Side-chain preferences of a minibinder against a Micromonospora DUF664 protein

The site on this DUF664 domain-containing protein from Micromonospora posed a problem of mixed chemistry. Its helices presented aromatic rings among charged groups, while a long loop exposed both nonpolar side chains and backbone hydrogen-bonding sites. A binder had to cover this surface without stranding polar groups away from water.

Target sequence: MSLRTYAADEREMLLVFLQRQRDQVVCGVADFPEDARRVATPNGLTVPRLVCHLRDVERCWLRRWFAGEKDLAAFGLDTDDLGVPPTPDRVPLPELVEAYVAESRRCDEVVAAHGLDDVAANGRHTLRWILHHLVAETARHLGHLDLLREAAAGGPADGPVDGGATVITPAPAVRPRTGASPR

Starting binder, 68 residues: MEELLEEIKEIVEELVESGNPAALFGHIAEVQKLLQKNAPKDEKERKEYRELIKEVREFMEENLPDFF

All structures were predicted, and each effect came from comparing computed assessments of the interface, with nothing measured. Every substitution was made in the binder, on the best design so far, termed the current lead.

Round 1. E30Y with L34F underperformed the starting design in silico. Neither helix 2 position had made steady contact before. The new tyrosine reached target V174, R175 and P176 near the C-terminus, while the phenylalanine found no partner. Binder M60 and E61 each lost an interaction, which the peripheral packing apparently did not offset.

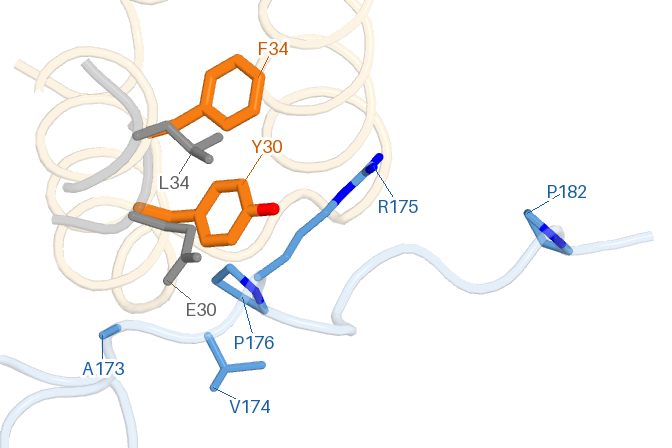
E30Y and L34F near target V174, R175 and P176, with old side chains gray, new ones orange and target residues blue. Only one of the repeated predictions is pictured each time, with dashes for its possible hydrogen bonds; the text counts only contacts that most of the models share.

Round 2. E7D made no appreciable computed difference and was not kept. Neither acid engaged the target steadily from this helix 1 position, so shortening the side chain had little to disturb.

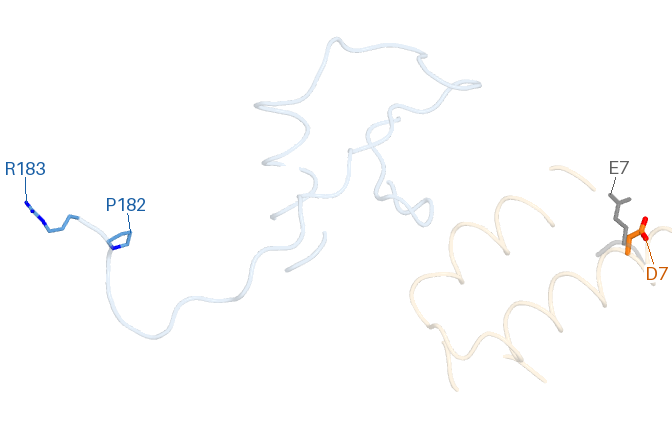
E7D with target P182 and R183.

Round 3. F25Y was expected to hurt binding. The helix 2 phenylalanine had rested against target L45, H53 and H141. Tyrosine kept these, touched target R49 and hydrogen-bonded to target H141, but the backbone hydrogen bond from binder G26 to target N43 disappeared. Accommodating the hydroxyl may have displaced the neighbouring backbone.

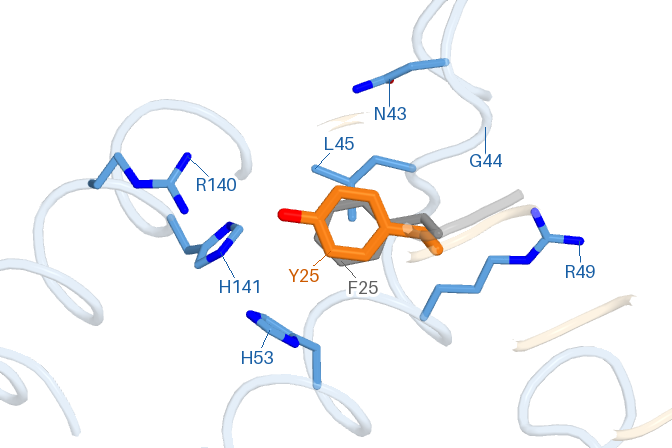
F25Y among target L45, R49, H53 and H141.

Round 4. I11T with R57Y underperformed severely in silico. In helix 3, arginine had lain against target A73 and L77; tyrosine met target F75 instead. The binder shifted, and its Q32 and Q36 lost hydrogen bonds to the loop backbone. Position 11 made no steady contact, but a polar threonine might have loosened the binder's own core.

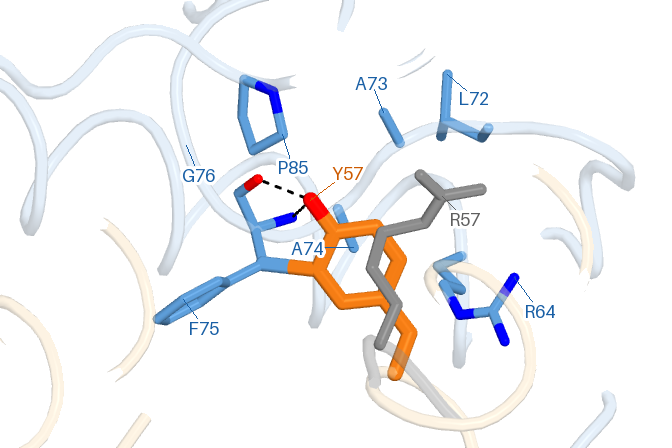
R57Y beside target A73, A74 and F75.

Round 5. Together, I11T, A29N and M60Q were expected to hurt binding greatly. Asparagine hydrogen-bonded to target R49, which alanine had only grazed, whereas glutamine kept methionine's contact with target F75 but not L77. The binder again moved. I11T was common to both shifts, although it was never tested alone.

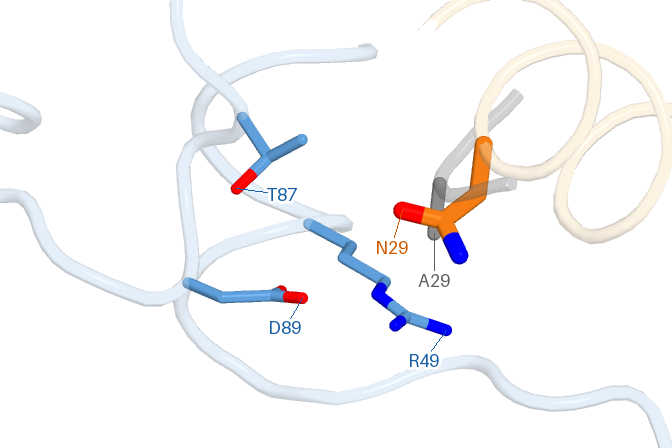
A29N with target R49, T87 and D89.

Round 6. P65E with F68L outperformed the starting design in silico and became the current lead. Proline, late in helix 3, had contacted only target W65; glutamate added packing on target W61, a hydrogen bond to N122 and a salt bridge to R124. The terminal leucine gave up target H53 and D56, gained C60 and preserved the backbone hydrogen bonds to target W61 and H133. Replacing proline, which lacks an amide hydrogen, may also have steadied the helix.

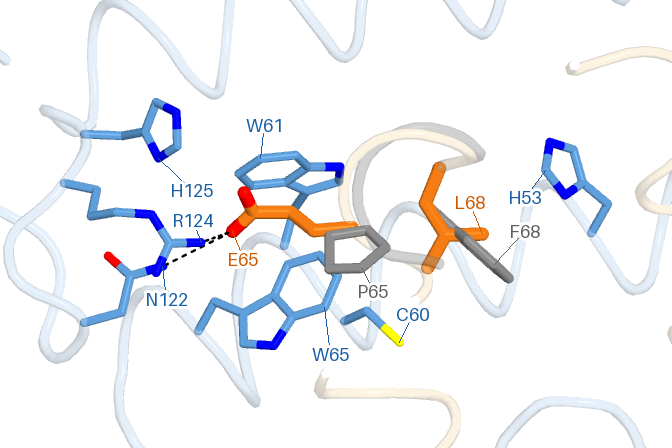
F68L and P65E with target H53, C60, W61, W65, N122 and R124.

Round 7. I28V with E61D fell short of the current lead in silico. Valine packed against target F75, which isoleucine had scarcely reached. Aspartate retained the salt bridge to target R64 but traded target F75 for W65. The shorter acid perhaps covered this aromatic surface less well, though the two effects were not separated.

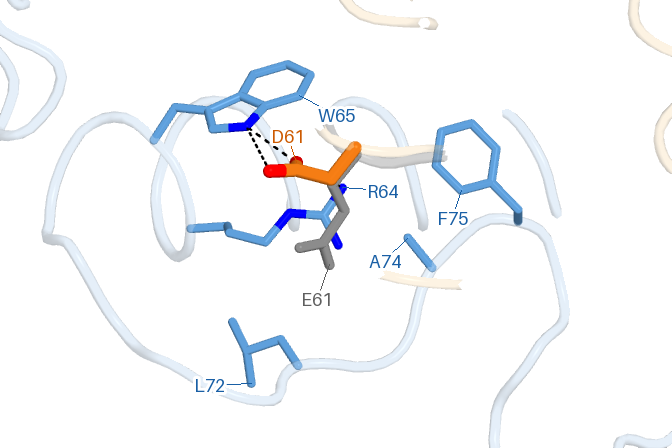
E61D beside target R64, W65 and F75.

Round 8. R57E, made alone, was expected to hurt. Arginine had lain along target L72, A73 and A74, hydrogen-bonding to the L72 backbone. Glutamate bonded to the target A74 backbone and formed a salt bridge with target R64, while binder L35 and R50 lost loop interactions. A carboxylate probably suited this largely nonpolar stretch poorly, even with a charged partner nearby.

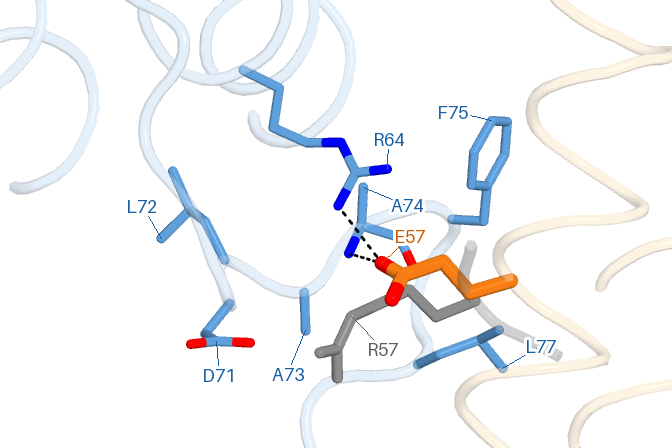
R57E with target R64, L72, A73, A74 and L77.

Round 9. With L35V and E62Q, computed performance stayed level, and neither was adopted. Valine in helix 2 reached target L77 as leucine had, and position 62 lacked a steady partner whether charged or neutral.

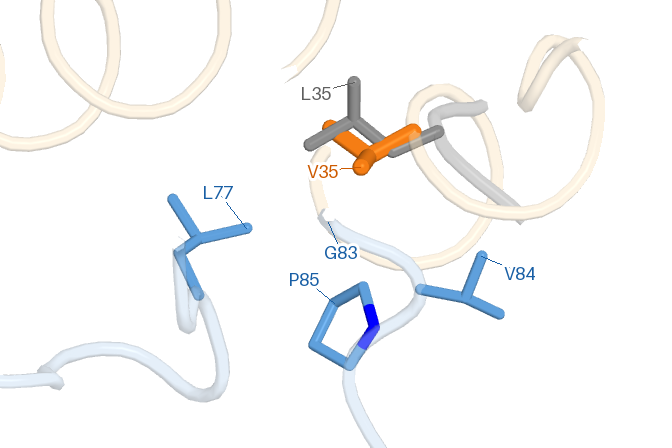
L35V near target L77, V84 and P85.

Round 10. The combination of L35K, E61G and F67L underperformed by a wide margin in silico. Glycine surrendered glutamate's salt bridge to target R64 and its packing on F75, making only a backbone hydrogen bond to target W65. Lysine brought a charge against nonpolar target L77 and P85, and leucine lost phenylalanine's marginal contact with target H53. Any could have contributed, as could glycine's tendency to destabilise helices.

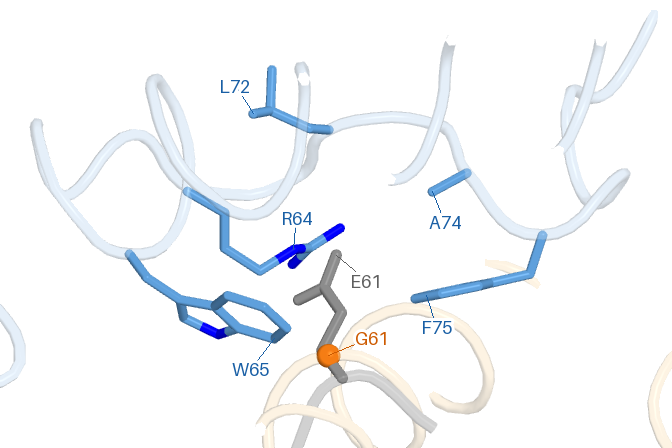
E61G with target R64, W65 and F75.

Round 11. A large computed penalty followed L68K. Lysine formed a salt bridge with target D56 and kept the backbone hydrogen bonds, but abandoned leucine's packing on target V57 and F75. The ion pair apparently could not repay the cost of placing a charge in a mostly hydrophobic pocket.

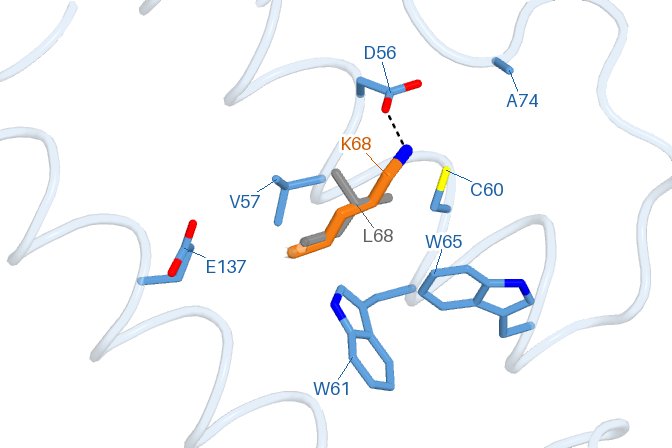
L68K among target D56, V57, C60 and W65.

Round 12. L68Y was expected to help, and it joined P65E in the current lead. Tyrosine held target V57 and F75 and, while releasing target C60 and W65, recovered the H53 and D56 contacts of the original phenylalanine. A ring probably spanned the pocket better than leucine, suggesting that the gain in round 6 had come from position 65.

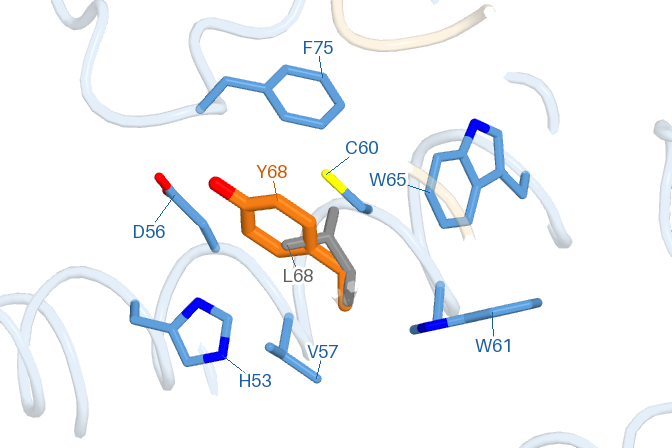
L68Y among target H53, D56, V57 and F75.

Round 13. Pairing Q36Y with Y68L underperformed in silico. In helix 2, tyrosine kept target V84 and reached R90, but forfeited glutamine's contact with target T87 and hydrogen bond to the P85 backbone. Leucine again left target H53 and D56. Undoing the previous gain could have explained the decline, so Q36Y could not be judged separately.

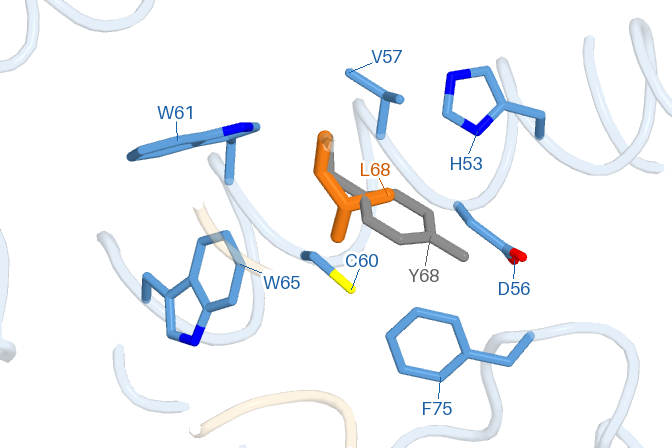
Y68L with target H53, D56, C60 and W65.

Round 14. Q36F, R57L and E61F jointly outperformed the current lead in silico, and all were carried forward. Binder F36 lay against target V84, P86 and R90, and binder L57 against target A73, A74, F75 and L77. Binder F61 kept glutamate's packing on target R64, W65 and F75 and added C60 and A74. Broader nonpolar coverage seemed to outweigh the loss of the salt bridge to target R64 and of hydrogen bonds to the target L72 and P85 backbones, though individual shares were unresolved.

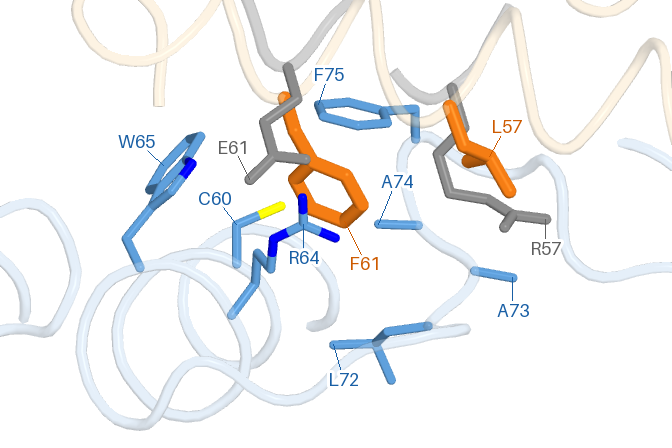
E61F and R57L with target C60, R64, W65, A73, A74 and F75.

Round 15. On its own, Y68L was expected to hurt. Leucine picked up target C60 but lost H53, D56 and the backbone hydrogen bond to target W61, and binder L57 and F61 each shed an aromatic partner. The computed preference for tyrosine thus held in a second background.

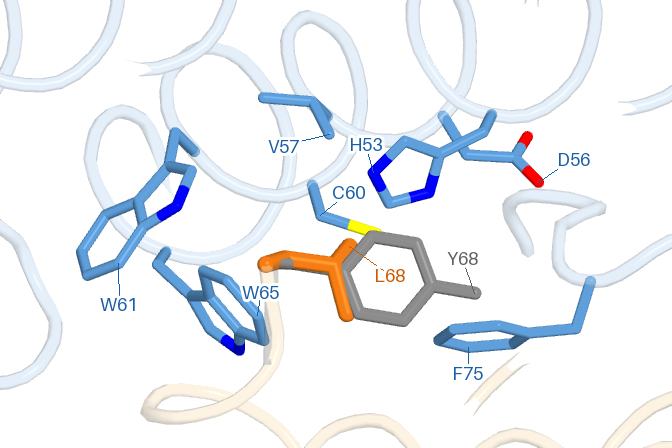
Y68L within target H53, D56, V57, C60 and W61.

Round 16. A23D with E65K was essentially neutral in silico and was set aside. Position 23 made no steady contact in either form. Lysine lost the polar links to target N122 and R124, but still packed on target W61 and W65 and added H125. Tolerance of the reversed charge suggested that tryptophan packing, or simply the absence of proline, mattered more than the salt bridge.

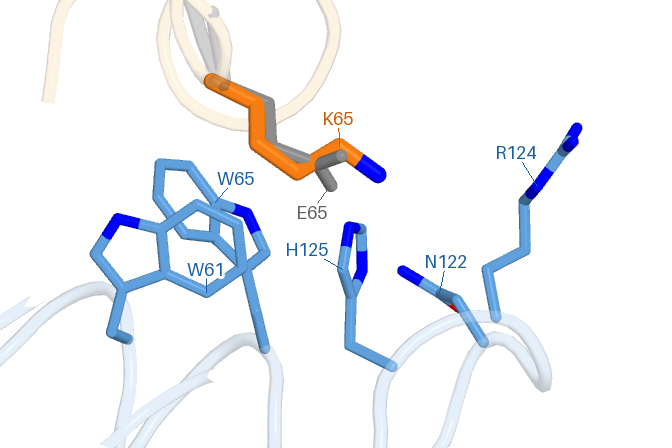
E65K with target W61, W65, N122, R124 and H125.

Round 17. F61A underperformed the current lead in silico. Alanine still touched target R64 and F75 and kept the backbone hydrogen bond to W65, but no longer packed on target C60, W65 or A74. This single substitution showed that the ring contributed to the prediction, presumably by filling space between the target's helix and loop.

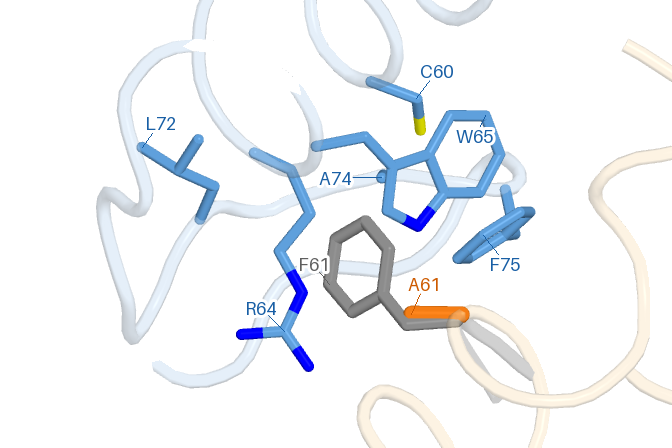
F61A among target C60, R64, W65, A74 and F75.

Round 18. L24V with R46F was expected neither to help nor to hurt, and the current lead stood. Valine, like leucine, only brushed target H53. Early in helix 3, phenylalanine exchanged arginine's hydrogen bond to the target L82 backbone for contact with target G83 while still packing on L82, apparently an even trade.

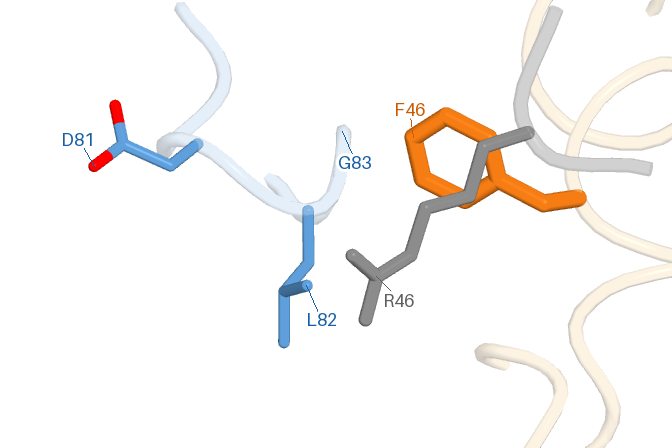
R46F beside target D81, L82 and G83.

The best design overall was that of round 14, carrying Q36F, R57L, E61F, P65E and F68Y. It far outperformed the starting design in silico, and its interface was predicted with confidence.

Final binder: MEELLEEIKEIVEELVESGNPAALFGHIAEVQKLLFKNAPKDEKERKEYRELIKEVLEFMFENLEDFY

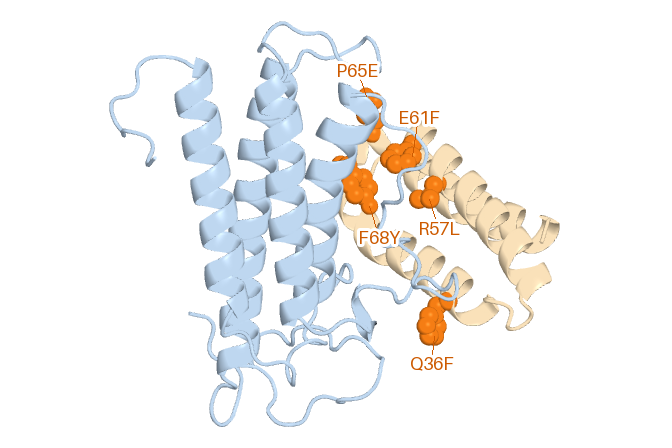
The final complex, with the target pale blue, the binder pale orange and side chains differing from the start as orange spheres.

The predictions favored aromatic side chains at three binder positions: phenylalanine at 25 against target L45, H53 and H141; phenylalanine at 61 against target C60, W65 and F75; and tyrosine at 68 against target H53, D56 and V57, with its backbone bonded to target W61 and H133. Leucine at binder 57 and phenylalanine at 36 suited the target's long loop, although they were supported only as part of a group. Binder position 65 accepted a long side chain of either charge over the target's tryptophans.

The predictions disfavored a hydroxyl at binder position 25, an acid at 57, a small residue at 61, and lysine or leucine at 68, with threonine at 11 also suspect. Overall, they favored close nonpolar packing over extra salt bridges or hydrogen bonds gained at its expense.